The surface covered by the binder was a stretch of β-sheet and its neighbouring loops and helix on the ribosomal silencing factor RsfS from Acanthopleuribacteraceae. It presented aromatic and aliphatic side chains among charged ones.

Target sequence: MHTEELLQFVISIAEEFKAVDLKTLHITEKCSFTDYFVIMTGTSTTHIQSIAEEITLRCKKAGHRPTDVEGMSKGEWTLIDFGDVVVHIFSAEKREFYNLEEIWKQIEAPDLDRELAVGQQVAER

The binder was a 125-residue nanobody that began as: QVQLVESGGGSVQAGGSLRLSCAASGRLFSFAAMAWFRQAPGKERENVAVINWSGGSTYYAESVKGRFTISRDNAKNTVYLQMNSLKPEDTAVYYCAADLPGFSVVRSEGEYEYWGQGTQVTVSS

This is the structural model for those sequences.
Amino acid sequence: MHTEELLQFVISIAEEFKAVDLKTLHITEKCSFTDYFVIMTGTSTTHIQSIAEEITLRCKKAGHRPTDVEGMSKGEWTLIDFGDVVVHIFSAEKREFYNLEEIWKQIEAPDLDRELAVGQQVAER
Amino acid sequence: QVQLVESGGGSVQAGGSLRLSCAASGRLFSFAAMAWFRQAPGKERENVAVINWSGGSTYYAESVKGRFTISRDNAKNTVYLQMNSLKPEDTAVYYCAADLPGFSVVRSEGEYEYWGQGTQVTVSS
Repeated sequence: MHTEELLQFVISIAEEFKAVDLKTLHITEKCSFTDYFVIMTGTSTTHIQSIAEEITLRCKKAGHRPTDVEGMSKGEWTLIDFGDVVVHIFSAEKREFYNLEEIWKQIEAPDLDRELAVGQQVAER
Repeated sequence: QVQLVESGGGSVQAGGSLRLSCAASGRLFSFAAMAWFRQAPGKERENVAVINWSGGSTYYAESVKGRFTISRDNAKNTVYLQMNSLKPEDTAVYYCAADLPGFSVVRSEGEYEYWGQGTQVTVSS
């Protein structure tokens, strides 16, 4: 219903399903399309998928249907878009590699196309 | 959920330049890895260039390296391919593709879930 209520509901579900290193970024001043990132780590592909499924299911039942879910099948970086809240569920490897919360702290809204200062950490095939 | 529309194709003499644009819809586009592929008549579709979600990593096919530049403007949900020093062998239909979310700079077309309809580029001698 309200953004902060959804935020706390997502956090409580993530904690119940043992998401690791859960962090919330309030990015309203830095991002034009959302107010919060909720960032967490799953310990396996299956764990990431289970967290995402439970967040989606319980939020739908509470009247908070996500507008989009991406990355579910790979289970390495799953995104759940609720509008005012965007949930990020990473594997530990991908989370450390991209350091998303540090990147977003440095980005001025609404400029998401600016080159990021983490290129030295990106290993591409 | 994500739609991609290419533009900027056309005819040009050898040695000329063109800039292709790929306009994307969807709220999560800034988390996508983006690629350009091309297909000449009677040939298999081949990767031309890739840019990761942050813009921190790029890849270019050897045949275009030094002549083509991929870039992105996440504020406009757009990816560009600047094509300089064009040759007749660059004649093809050029496709924009997206991998969402995009951890890796991946060249295989099988990794890309979202595709545009293509734009024709013709380079005459």

Residues are numbered sequentially along each chain, not by an antibody scheme. All structures and binding effects were computed, and none was measured.

In the starting model, which served as the first lead, the binder's CDR1 loop placed R27 against target D81 and F31 among target F33, F37 and L79. Its CDR2 and CDR3 loops gathered W53, P101 and F103 around target W77.

## Mutant 1: R27I and F103M

The R27I/F103M mutant was predicted to bind far less avidly than the starting design. Binder R27 had formed a salt bridge with target D81 and hydrogen bonds to the backbone of F33 and G83, which isoleucine cannot supply. Binder F103 had rested against target W77, K94 and Y98. The mutant could not be placed reliably, and either loss may have been responsible.

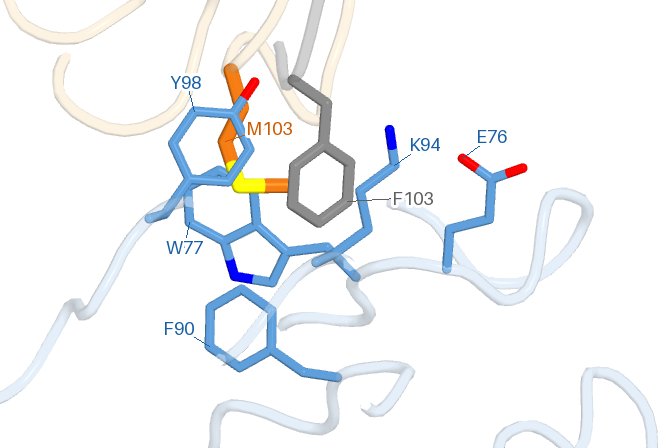
F103M is overlaid on the earlier pose near target W77, K94 and Y98, with the old side chain gray, the new one orange and target residues blue. These views use one predicted model apiece and draw its polar contacts as dashes; the discussion ignores those that don't recur across predictions.

## Mutant 2: W53K and E113Y

In the model, W53K with E113Y appeared to leave the nanobody much worse at binding. No dependable pose emerged. Binder W53 had lain among target W77, Y98, L100 and I103, a hydrophobic setting probably unsuited to lysine. Any relief from removing binder E113, close to the similarly charged target E70, did not compensate.

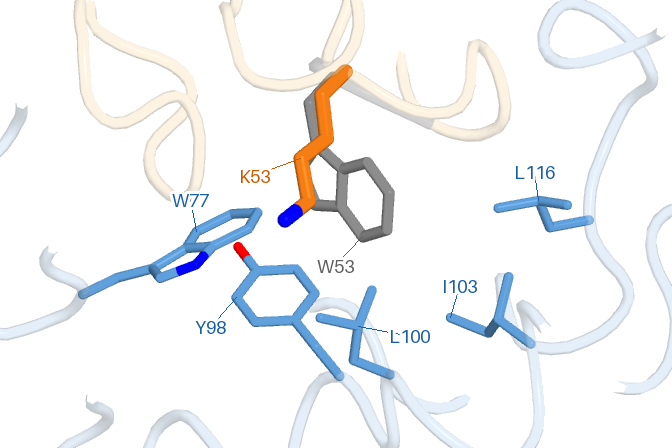
W53K is overlaid on the earlier pose beside target W77, Y98, L100 and I103.

## Mutant 3: S30R and S104D

The predicted effect of S30R with S104D was to strengthen binding. Both serines had only grazed the target. In a shifted pose, binder R30 lay against target F33, while D104 formed a salt bridge with target K94 and a hydrogen bond to Y98. These gains apparently outweighed lost packing against target G83 and L100, and the mutant became the current lead.

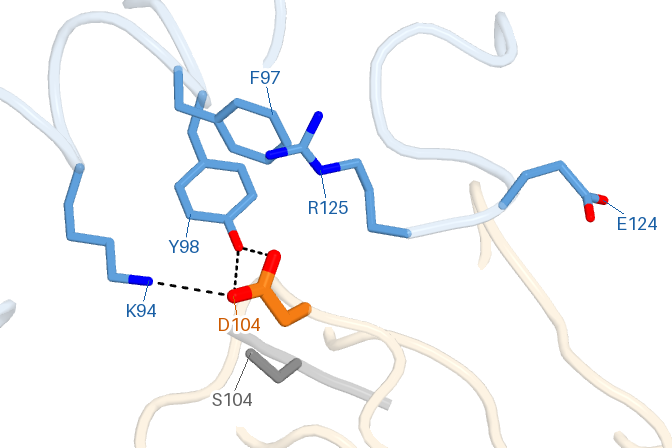
S104D is shown with target K94, F97 and Y98.

## Mutant 4: P101L, D104G and Y114Q

P101L, D104G and Y114Q were expected to make a far looser binder than the current lead. They removed the proline ring seated against target E70, W77 and L79, the carboxylate paired with target K94, and the tyrosine hydrogen-bonded to target E70. With no trustworthy pose, the damage could not be apportioned.

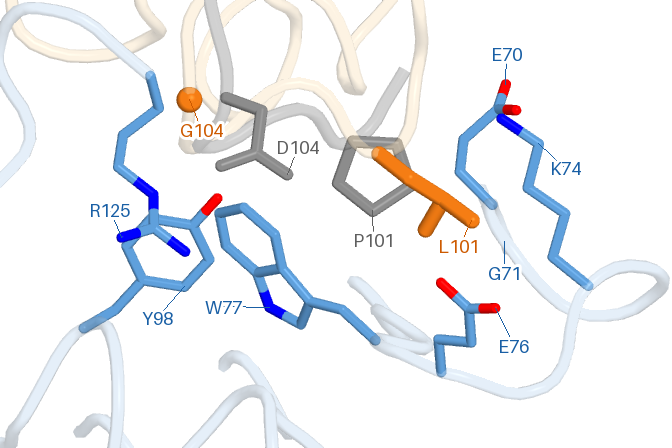
P101L and D104G are overlaid on the earlier pose near target E70, W77 and Y98.

## Mutant 5: N52T and S54N

The N52T/S54N mutant was predicted to bind about as well as the current lead. Binder N52 had no persistent partner, and S54 merely brushed target E102. Although the pose moved, neither replacement found a stable contact, consistent with peripheral positions. The mutations were not kept.

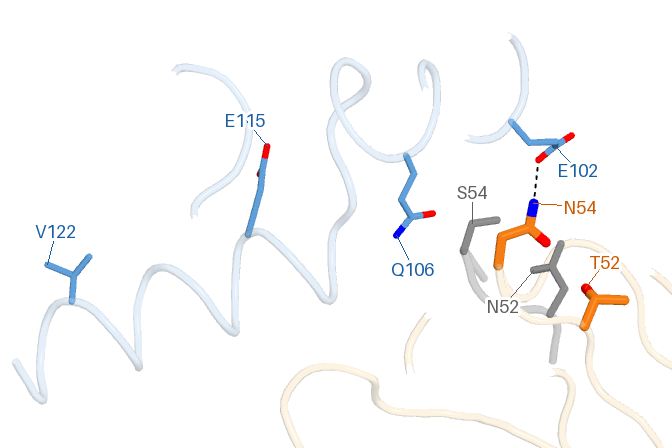
S54N and N52T are shown with target E102, Q106, E115 and V122.

## Mutant 6: R30K and G102A

As modelled, R30K with G102A left the nanobody no better or worse at binding. Lysine leaned on target F33 as arginine had, suggesting that either long side chain would serve. Alanine, like glycine, hardly reached target W77. A shift in pose separated binder W53 from that tryptophan, and the lead was unchanged.

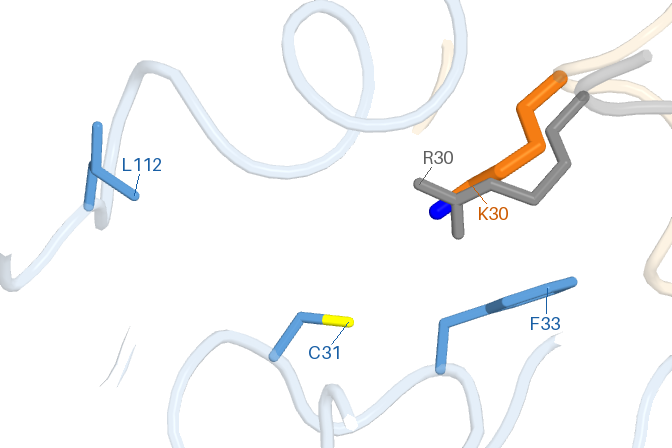
R30K is shown beside target C31, F33 and L112.

## Mutant 7: F31L, W53F and F103T

The computed effect of F31L, W53F and F103T was to weaken binding greatly. All three original rings had touched target W77, with binder F31 also meeting target F33, F37, L79 and H88, and binder F103 meeting target F90, Y98 and I103. Shrinking them together probably hollowed out the hydrophobic centre, though the mutant's position was uncertain.

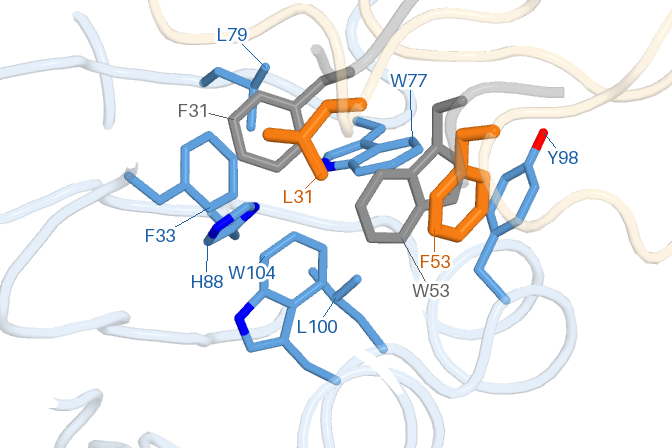
F31L and W53F are shown among target F33, W77, L79, H88 and Y98.

## Mutant 8: L100I, G102S and Y114R

L100I, G102S and Y114R were expected to make a tighter binder than the current lead. Binder I100 preserved the packing against target E70 and added a backbone hydrogen bond with G71. The new S102 hydroxyl reached R125 in the target's C-terminal tail, and binder R114 replaced a hydrogen bond to target E70 with a salt bridge.

As the pose shifted, the backbone of binder V2 bonded to target E70, and binder E113 left that acid for a hydrogen bond with target S73, although some aromatic packing was lost. Better charge matching plausibly helped, but no mutation could be credited alone. All three were carried forward.

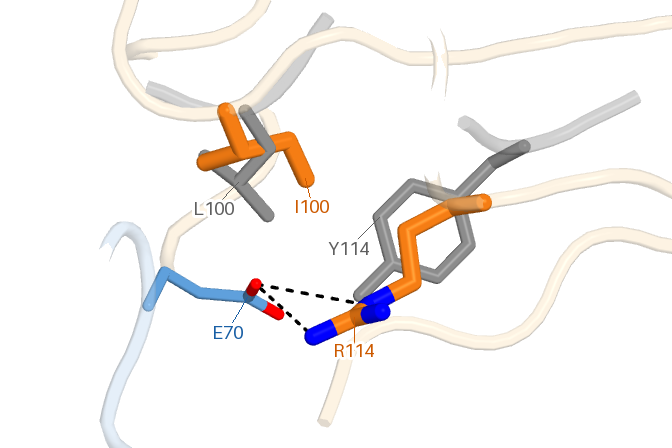
L100I and Y114R are shown with target E70.

## Mutant 9: S57A and R107T

The S57A/R107T mutant was predicted to bind much as the current lead did, and was not adopted. Binder position 57 remained marginal. Binder R107 had shared a backbone hydrogen bond with target R125, whereas threonine only skimmed target A123 and E124, so that bond seemed dispensable.

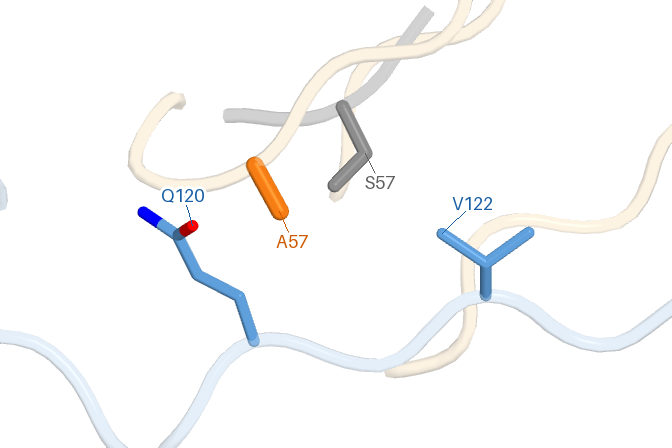
S57A is shown near target Q120 and V122.

## Mutant 10: S102T and D104N

In the model, S102T with D104N appeared to leave the nanobody much worse at binding. Threonine lost the serine's hydrogen bond to target R125, perhaps because its methyl group misaligned the hydroxyl. Neutral asparagine gave up the aspartate's salt bridge, by now with target R125, and its hydrogen bonds to Y98 and the A123 backbone. The bond between binder I100 and target G71 also disappeared.

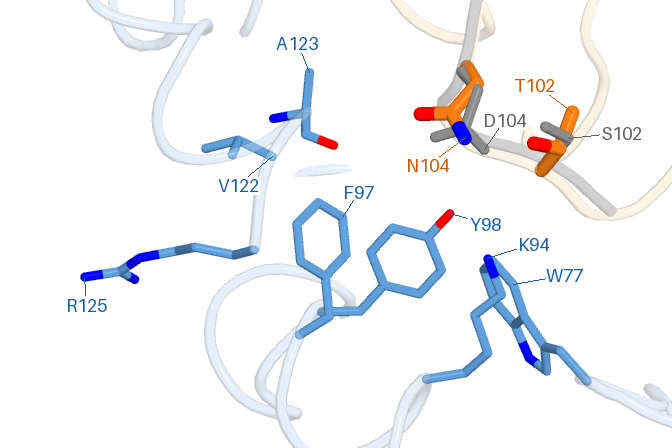
D104N and S102T are shown with target W77, Y98, A123 and R125.

## Mutant 11: D104E and E113L

The predicted effect of D104E with E113L was to weaken binding. The longer E104 paired with both target K94 and R125 and still bonded to Y98, but missed the A123 backbone. Leucine could not keep binder E113's hydrogen bond to target S73, and binder I100 lost its bond to target G71. The added salt bridge apparently did not repay these losses.

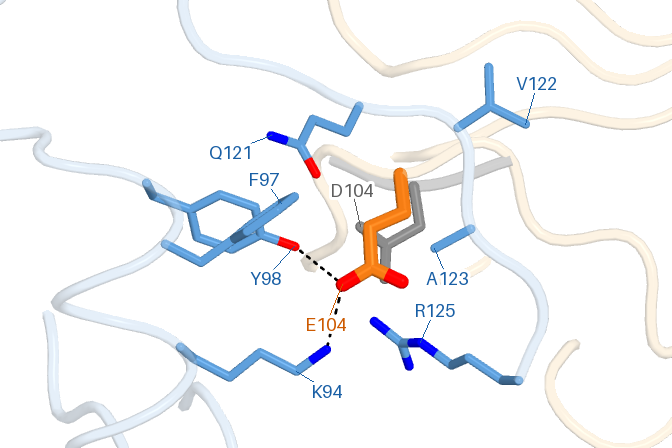
D104E is shown with target K94, Y98, A123 and R125.

## Mutant 12: W53M and D99E

W53M and D99E were expected to make a tighter binder than the current lead. Binder W53 had by then moved against target D113, L116 and A117, and methionine made only glancing contact with target L116 and Q120. Binder E99 retained the aspartate's salt bridges to target K74 and R125, while binder F31 lost its packing with target W77. The contacts did not explain the gain. This mutant became the current lead.

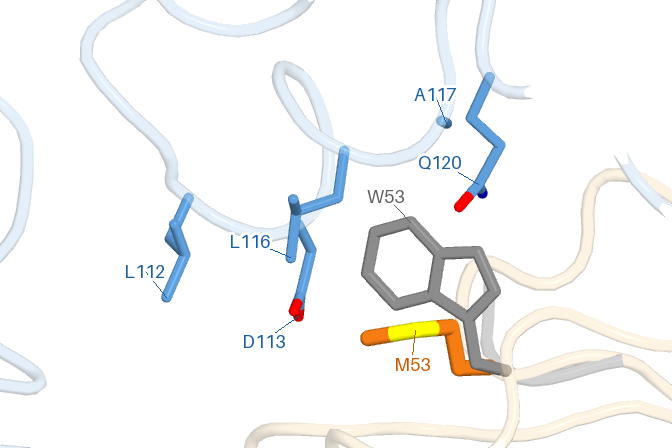
W53M is shown near target D113, L116, A117 and Q120.

## Mutant 13: F31A and D104E

The F31A/D104E mutant was predicted to bind far less avidly than the current lead. Its placement was unreliable, but alanine could hardly fill the phenyl ring's space among target F33, F37, L79 and H88. Since D104E had accompanied a smaller decline in mutant 11, F31A seemed the likelier main cause, although the backgrounds differed.

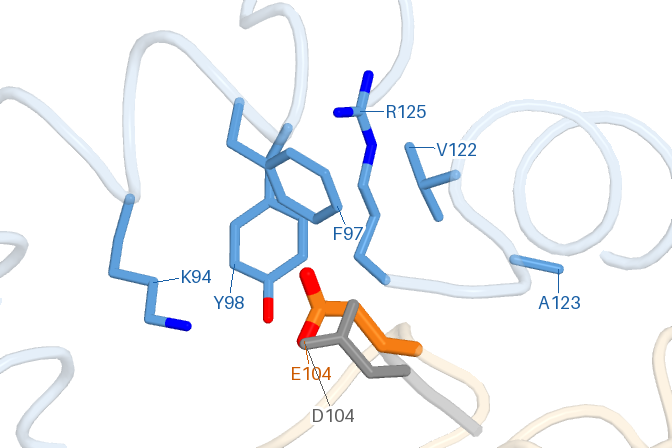
D104E is shown beside target F97, Y98, A123 and R125.

## Mutant 14: N52T and P101L

As modelled, N52T with P101L left the nanobody much worse at binding. Leucine still touched target E70, W77 and L79, but binder V2 and I100 lost their backbone hydrogen bonds, binder L28 left target D81, and binder E113 again approached target E70. Binder T52 scarcely met the target and had been tolerated in mutant 5, suggesting that proline's rigidity had kept CDR3 in register.

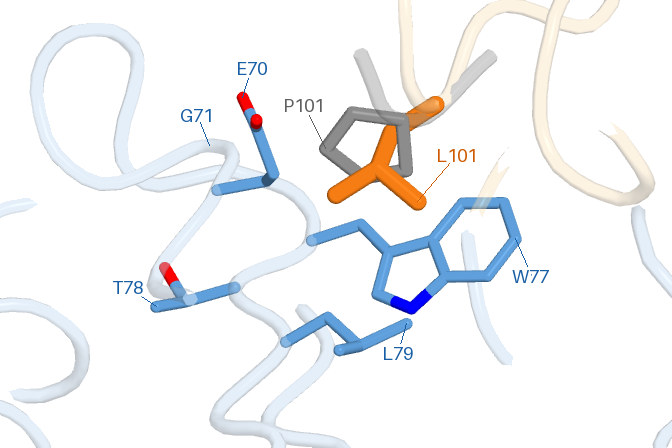
P101L is shown with target E70, G71, W77 and L79.

## Mutant 15: R27K, N52Y and F103I

The computed effect of R27K, N52Y and F103I was to weaken binding sharply. No convincing complex was obtained. Lysine kept the charge suited to target D81 but lacked arginine's broad hydrogen-bonding group, isoleucine removed a ring from target W77 and Y98, and tyrosine added bulk near the target's tail. Any of these could have contributed.

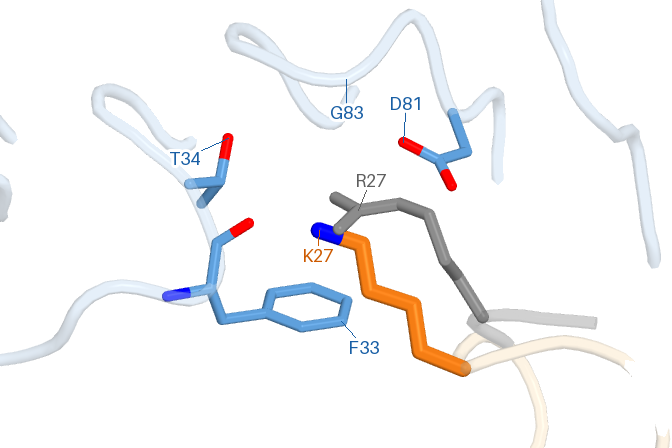
R27K is overlaid on the earlier pose near target F33, D81 and G83.

## Mutant 16: R27M and F31L

R27M and F31L were expected to make a far looser binder than the current lead. Methionine could not replace the salt bridge to target D81, and leucine offered no flat ring to target F33, F37 and H88. The pose was unresolved, but changes confined to CDR1 had sufficed for a large decline.

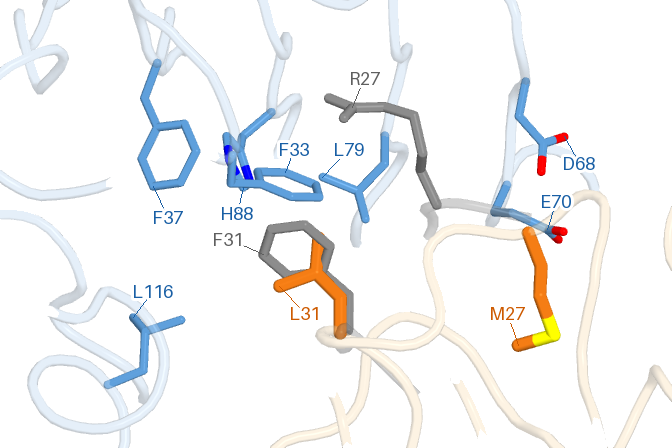
F31L and R27M are overlaid on the earlier pose near target F33, F37, L79 and H88.

## Mutant 17: S102G and D104H

The S102G/D104H mutant was predicted to bind far less avidly than the current lead. Histidine still bonded to target Y98 and gained contact with F97, but both positions lost their hold on target R125. Backbone bonds from binder V105 and S108 to the tail also vanished, suggesting that the original side chains had helped secure it.

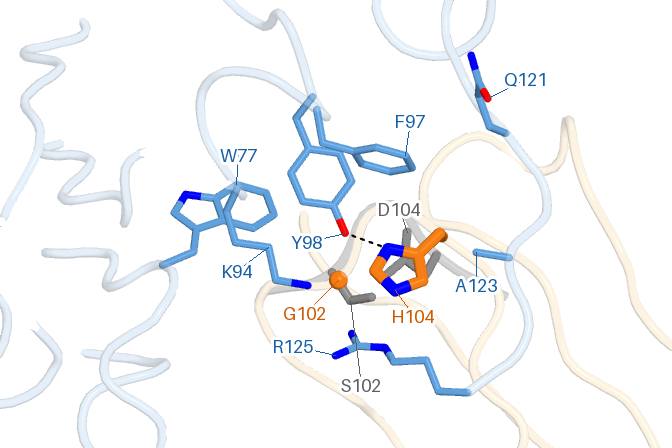
D104H and S102G are shown with target F97, Y98, A123 and R125.

## Mutant 18: S102I, E113M and R114I

In the model, S102I, E113M and R114I appeared to leave the nanobody much worse at binding. The original residues had engaged target R125, S73 and E70, respectively. Hydrophobic replacements presumably left these polar groups without those bonds, though no pose was certain enough to confirm it.

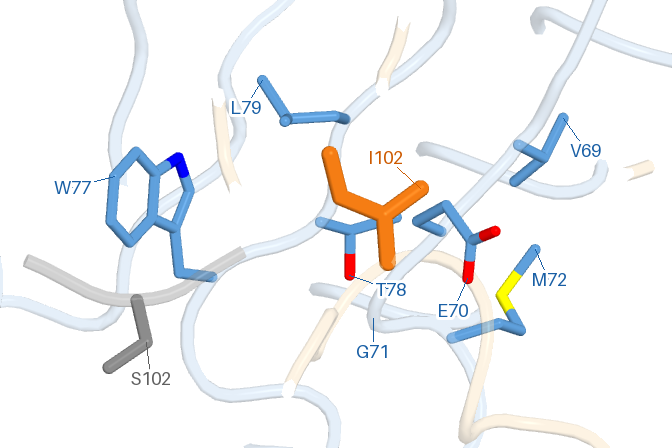
S102I is overlaid on the earlier pose near target E70, G71, W77 and L79.

## The resulting design

Mutant 12 was the best overall and was predicted to bind far better than the start, with a confidently modelled interface. It carried S30R, W53M, D99E, L100I, G102S, S104D and Y114R.

Final sequence: QVQLVESGGGSVQAGGSLRLSCAASGRLFRFAAMAWFRQAPGKERENVAVINMSGGSTYYAESVKGRFTISRDNAKNTVYLQMNSLKPEDTAVYYCAAEIPSFDVVRSEGEYERWGQGTQVTVSS

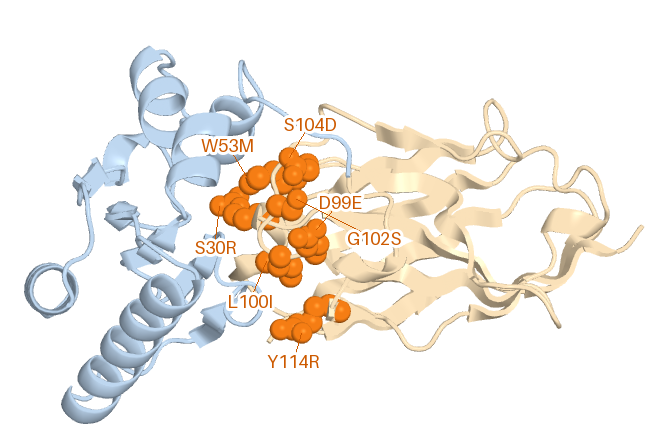
The final complex is shown with the target pale blue, the binder pale orange and the side chains that differ from the start as orange spheres.

Because mutations always came in groups, preferences at single positions remained inferences. The predictions favored a hydrophobic centre with aromatic rings at binder positions 31 and 103 and proline at 101, covering target F33, W77, L79 and Y98. Around it they favored complementary charges: arginines at binder 27 and 114 for target D81 and E70, and acids at binder 99 and 104 for target K74 and R125. Aspartate at 104 and a small serine at 102 best suited the target's tail, while a polar side chain at 113 could reach target S73.

The predictions tolerated lysine at binder 30 and modest changes at 52, 54, 57 and 107. They disfavored shrinking F31 or F103, replacing R27 or P101, neutralizing D104, and making the binder's polar rim hydrophobic.